# An antibody Fv against a Weissella cyclophilin-like domain

A tyrosine on a loop of the target, a cyclophilin-like domain-containing protein from Weissella, lay where the heavy chain (HC) and light chain (LC) of a designed antibody fragment met. All structures and shifts in binding described here were computed, not measured.

Target sequence: MNVTMHLNLDSFEFELADSQVIDELVSKKKLKVTMLDHYGRLYEGDLAEAFSSDDLTTRDLVPGNLYYDIEDKRLVLPYELLKKMDKHYVHLAAAVDVEAFVAFLKQADQEIKLNCKL

Starting design: VH: QVQLQQSGPRLVRPSQTLSLTCAISGDSITSYFAYQSWIRQSPSRGLEWLGRTLVSDDVRNDYAVSVKSRITVNPDTSRNQFTLQLNSVTPEDTALYYCAREVFIYTDGTEEIKFYWGQGTLVTVSS VL: QSALTQPASVSGSPGQSITISCTGTSSDIGFRNYVNWYQQHPDKAPKVLLYEVSKRPSGVSSRFSGSKSGNTASLTISGLQAEDQADYHCSSYANKRTLVFGGGTKLTVL

Modelled complex:
């Protein structure tokens, strides 16, 4: 279950996780989010809708993965390893080529525009 | 209580390398998500950010454009400290040098940043 | 030259409110909400008063408040006190990895 995510003018393949949040996002057909850098560690972008979820959560953000921040209702793309966060995240997707994707995020500017057809 | 203690020479000759150390007490350099930074201050330029390091599973450094060809910030996790090296110094590098930490703490879904500064080290670059 | 422009000095009387401005380009300050404000007494390290434009660290008085509109951030000190006499600096992330400072403002309490 791979999707192409467009980040600005570049594209990356992602493997979708098995989650209720992903199922709800897939029902929307499209994902379009403006994401902003947060202190050089991750990108985050607000979603218009909040999702309630019984999905398994994590407090660790692993580079190359897409997460949903339950508390702040945001998509999160970390490019540094961030452990023991005092927030809960649902894992949504993993980049197929982690090294290339993380390198892109490290080089990207303040803002990236995420577009994905689900 | 977290404290930053600076050490290093007060006089450096032109063309030599300026080396400063910042020791962290009351916390581990690897505890919480934190940036370790160096900032300097002079009458002519005011406060000037020089660079930072992040220590996690990988070490990442960011440097100011004005010094990035000459600067290195190194963590030393075994000694719970970090260092500044500034190569090829000139009298224009004379300044009061500070180390600093920004520690990101997440409490009840709220992000808080704790800020810590060293006492400052006045470094003179002169013949 | 400092990337961010602050007035060289401001003054006020006890009990008054004063505001210190910090202005830069869109790339240095306008596009982001990562403005910090610092208080520095003579012979002391700077102390962070505000971060992310308006957030106060624990232990900082609510007399210090911040705002930003376009390319200008502002620090407001209400109920001015004699101990507020100090230098005040602003900083901003110019990109996601580098920080720039203002030139500093000397506040005199008359």

Residues are numbered sequentially along each chain, and those marked HC or LC belong to the antibody. Each step altered the parent sequence, meaning the best design up to that point.

## Step 1: HC Leu57 and HC Arg110

The variant with leucine in place of HC Asp57 and arginine in place of HC Thr110 was predicted to bind more strongly. In CDR-H2, leucine rested against target Leu81 as aspartate had, plausibly a better match for that nonpolar neighbour. HC position 110 made no lasting contact before or after. Both changes were kept, their separate effects unknown.

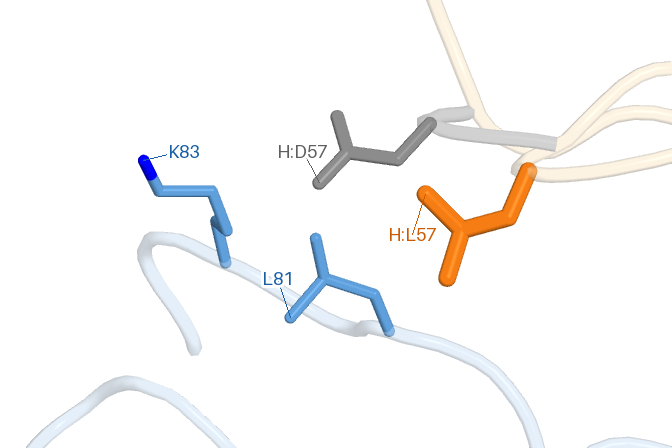
Leucine (orange) in place of HC Asp57 (gray), with target Leu81 and Lys83 (blue). Only one of the repeated predictions is pictured each time, with dashes for its possible hydrogen bonds; the text follows the consensus of the predictions, so the two can differ.

## Step 2: HC Leu35 and HC Ala109

The model indicated that leucine in place of HC Tyr35, with alanine in place of HC Gly109, greatly weakened the interface. No reliable complex emerged. Leucine could not reproduce the CDR-H1 tyrosine's hydrogen bond to the backbone of target Tyr39, and alanine may have constrained CDR-H3 near target Asp86. Both were discarded.

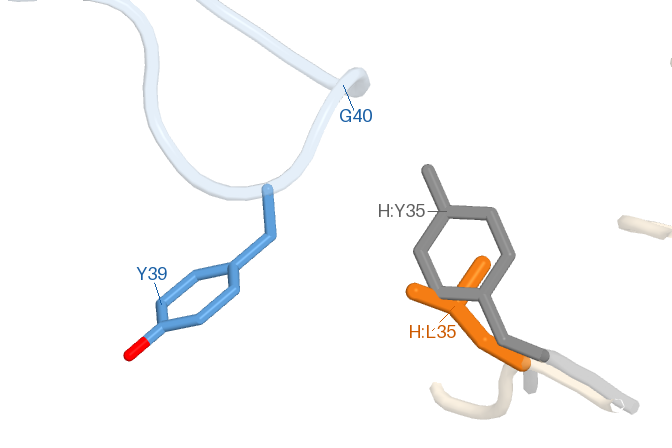
Leucine in place of HC Tyr35, with target Tyr39 and Gly40.

## Step 3: HC Leu33 and LC Val93

With leucine in place of HC Phe33 and valine in place of LC Tyr93, the modelled complex was far less tight, and its geometry uncertain. The CDR-H1 phenylalanine had covered target Arg41, Glu80 and Leu82, while the CDR-L3 tyrosine had leaned on target Tyr39. Smaller side chains probably left gaps, and the parent sequence stood.

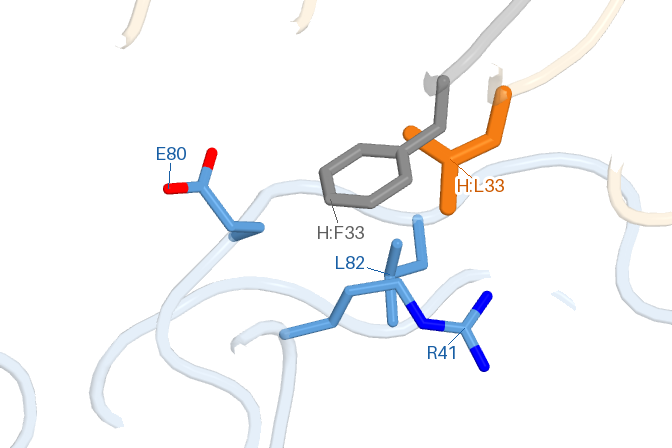
Leucine in place of HC Phe33, with target Arg41, Glu80 and Leu82.

## Step 4: HC Met113 and LC Glu32

The variant with methionine in place of HC Ile113 and glutamate in place of LC Arg32 was expected to bind much less strongly, and was dropped. The isoleucine had touched target Tyr39, and the arginine target Gln110. Repulsion from nearby target Asp37 and Glu44 was one possible cause and disturbed packing another, but the variant could not be placed with confidence.

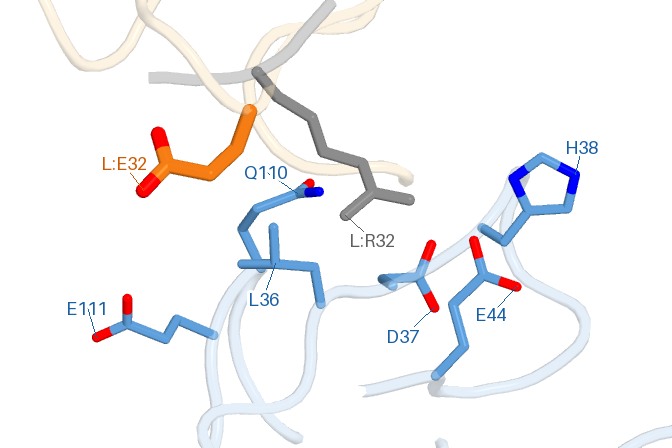
Glutamate in place of LC Arg32, overlaid on the parent's pose, with target Asp37, Glu44 and Gln110.

## Step 5: LC Tyr52

According to the model, tyrosine in place of LC Glu52 severely weakened the interface. This CDR-L2 glutamate had lain against target Tyr39 and hydrogen-bonded to it. A bulky ring perhaps crowded that spot, although no dependable structure confirmed this. Glutamate stayed.

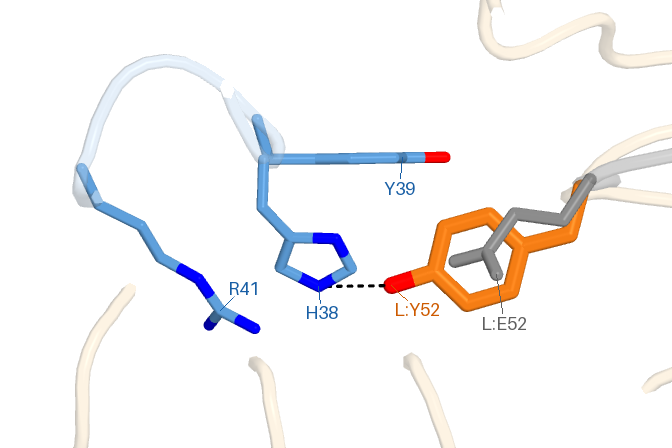
Tyrosine in place of LC Glu52, with target His38, Tyr39 and Arg41.

## Step 6: HC Val107 and HC Val111

With valine in place of both HC Thr107 and HC Glu111, the predicted complex was much looser and had no settled arrangement. In CDR-H3, the threonine had only grazed target Asp86, whereas the glutamate had hydrogen-bonded to target His38 and formed a salt bridge with target Arg41. Losing that charge seemed the likelier cause. Neither change was kept.

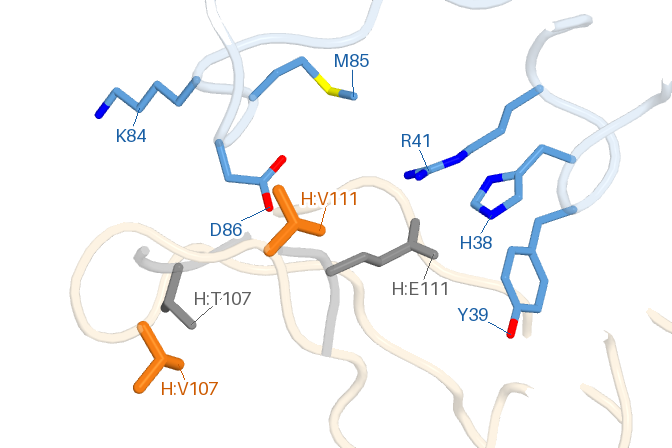
Valine in place of HC Glu111 and HC Thr107, with target His38, Arg41 and Asp86.

## Step 7: LC Ile32

The variant with isoleucine in place of LC Arg32 was predicted to bind about as strongly as the parent sequence. Either CDR-L1 side chain touched target Gln110, suggesting that positive charge was dispensable at this stage. HC Tyr35 gained a hydrogen bond to the backbone of target Gly40, while LC Tyr34 lost one to target His38. Arginine was retained.

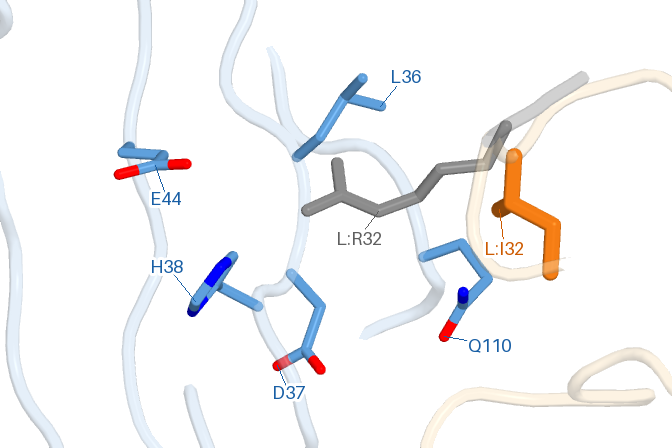
Isoleucine in place of LC Arg32, with target Leu36, Glu44 and Gln110.

## Step 8: HC Asn56

In the model, asparagine in place of HC Ser56 greatly strengthened the interface. The CDR-H2 serine had hydrogen-bonded to target Glu80. Asparagine preserved that bond, added one to the backbone of target Leu81 and nestled against that residue, its longer amide apparently spanning both partners.

Elsewhere, HC Leu57 reached target Pro63, HC Tyr35 bonded to the backbone of target Gly40, and HC Glu111 traded its bond to target His38 for one from its own backbone to target Asp86. The change was adopted.

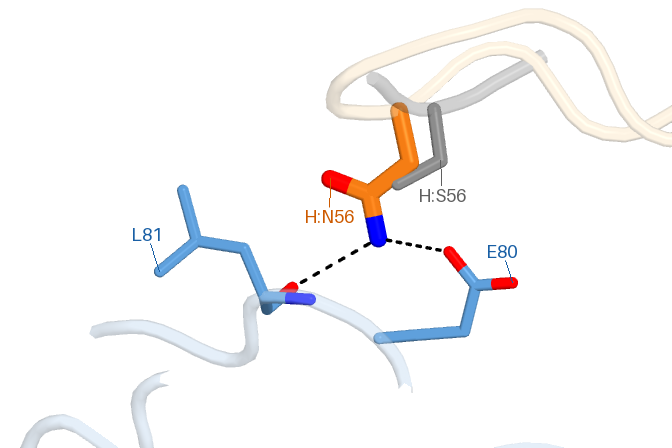
Asparagine in place of HC Ser56, with target Glu80 and Leu81.

## Step 9: HC Tyr110 and LC Lys97

With tyrosine in place of HC Arg110 and lysine in place of LC Arg97, the computed complex was tighter, and both changes were carried forward. Their own contacts did not explain this. HC position 110 still only brushed target Asp86, and the lysine gave up a hydrogen bond to the backbone of target Lys106 and contact with target Gln107.

A new backbone-to-backbone bond between HC Gly109 and target Asp86 may have helped, although HC Glu111 lost its bond to that aspartate and now sat near its like charge.

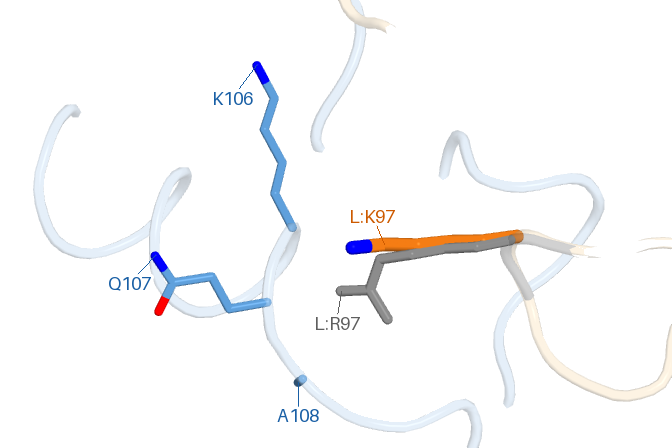
Lysine in place of LC Arg97, with target Lys106, Gln107 and Ala108.

## Step 10: HC Phe35

The variant with phenylalanine in place of HC Tyr35 was expected to bind less strongly. The ring met target Tyr39, but without the hydroxyl it lost hydrogen bonds to the backbone of target Tyr39 and Gly40. Those bonds probably accounted for the difference, and tyrosine remained.

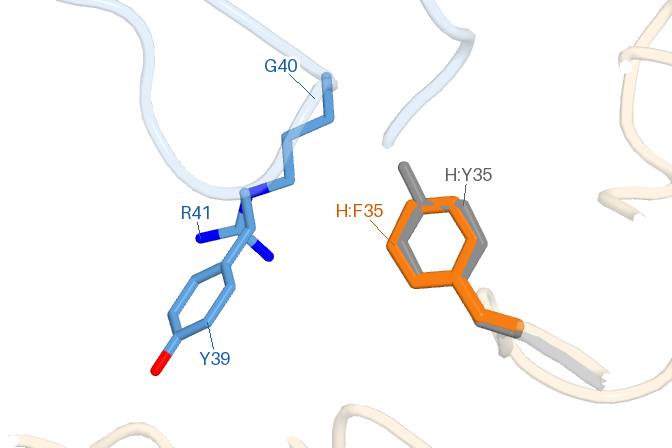
Phenylalanine in place of HC Tyr35, with target Tyr39, Gly40 and Arg41.

## Step 11: HC Arg104 and LC Phe93

The model found that arginine in place of HC Phe104, with phenylalanine in place of LC Tyr93, sharply weakened the interface, leaving no trustworthy binding mode. Both original rings had flanked target Tyr39. HC Phe104 had also touched target Arg41, which might have repelled an incoming arginine, though the lost hydroxyl could have mattered too. The pair was rejected.

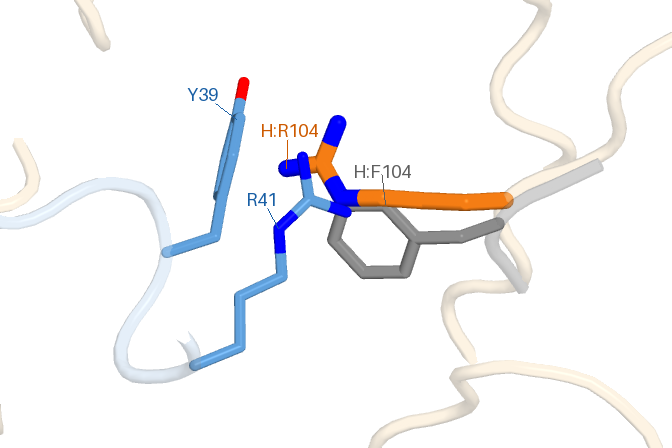
Arginine in place of HC Phe104, overlaid on the parent's pose, with target Tyr39 and Arg41.

## Step 12: HC Tyr108 and LC Ser98

With tyrosine in place of HC Asp108 and serine in place of LC Thr98, the predicted complex was tighter. The CDR-H3 aspartate had scarcely reached the target, but tyrosine hydrogen-bonded to target Arg59 and lay against both it and target His88.

LC position 98 made no persistent contact, yet LC Arg32 gained a salt bridge with target Glu44, and the LC Ser27 backbone bonded to target Gln110. Either change could have contributed, and both entered the parent sequence.

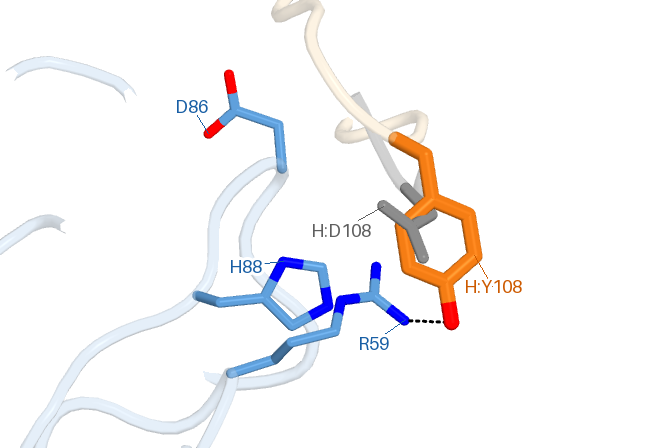
Tyrosine in place of HC Asp108, with target Arg59, Asp86 and His88.

## Step 13: HC Val57 and LC Thr31

The variant with valine in place of HC Leu57 and threonine in place of LC Phe31 was computed to bind far less strongly, in no well-defined orientation. The leucine had contacted target Pro63 and Leu81, and the CDR-L1 phenylalanine target Leu36 and Gln110. Shorter, beta-branched side chains may have fallen short of these surfaces. Neither was retained.

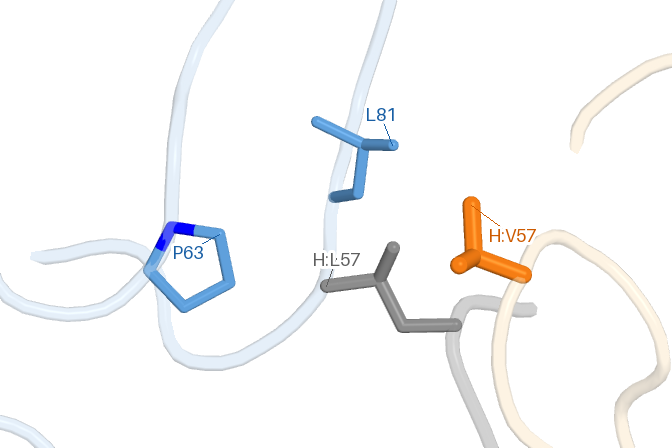
Valine in place of HC Leu57, overlaid on the parent's pose, with target Pro63 and Leu81.

## Step 14: HC Glu108 and LC Arg31

By the model's account, glutamate in place of HC Tyr108, with arginine in place of LC Phe31, greatly weakened the interface. Glutamate lost the hold on target Arg59 and His88. The new arginine exchanged the ring's packing for a salt bridge with target Glu111, while LC Arg32 shifted from target Leu36, Asp37 and Glu44 toward target Gln110. The new contacts apparently failed to compensate, and both changes were set aside.

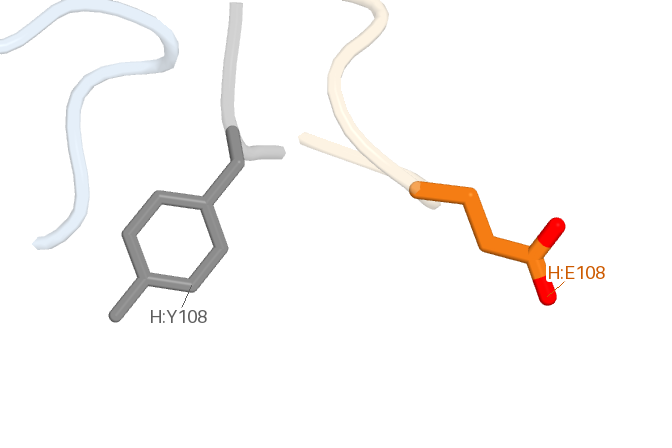
Glutamate in place of HC Tyr108, with the parent overlaid on the new pose and no target residue near enough to draw.

## The resulting design

The best design, from step 12, carried HC Asn56, Leu57, Tyr108 and Tyr110, together with LC Lys97 and Ser98. It was predicted to bind far more strongly than the starting design, through a confidently modelled interface.

Final design: VH: QVQLQQSGPRLVRPSQTLSLTCAISGDSITSYFAYQSWIRQSPSRGLEWLGRTLVNLDVRNDYAVSVKSRITVNPDTSRNQFTLQLNSVTPEDTALYYCAREVFIYTYGYEEIKFYWGQGTLVTVSS VL: QSALTQPASVSGSPGQSITISCTGTSSDIGFRNYVNWYQQHPDKAPKVLLYEVSKRPSGVSSRFSGSKSGNTASLTISGLQAEDQADYHCSSYANKKSLVFGGGTKLTVL

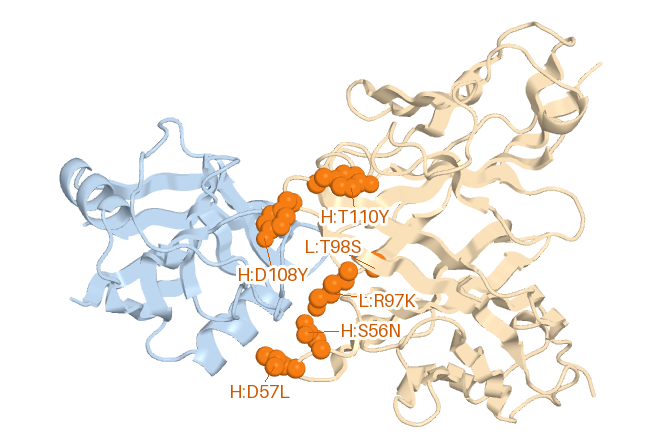
The final complex, with the target pale blue, the binder pale orange and side chains that differ from the start as orange spheres.

## What the predictions favoured

The predictions favoured enclosing target Tyr39 with aromatic and nonpolar side chains (HC Phe104 and Ile113, LC Tyr34 and Tyr93), supported by hydrogen bonds from LC Glu52 and HC Tyr35. Around this centre, HC Phe33 covered target Arg41 and Glu80, whose charges were met by HC Glu111 and HC Arg60 respectively. LC Lys96, never varied, bonded to target Tyr43 and nearby backbone.

The clearest gain came from an amide at HC position 56, bridging target Glu80 and Leu81. Leucine at HC 57 and aromatic rings at HC 108 and LC 31 also appeared preferable, though only paired changes tested them.

The predictions argued against removing the HC Tyr35 hydroxyl or putting tyrosine at LC 52. Less directly, they disfavoured shrinking the packing residues or placing like charges beside target Arg41 and Glu44.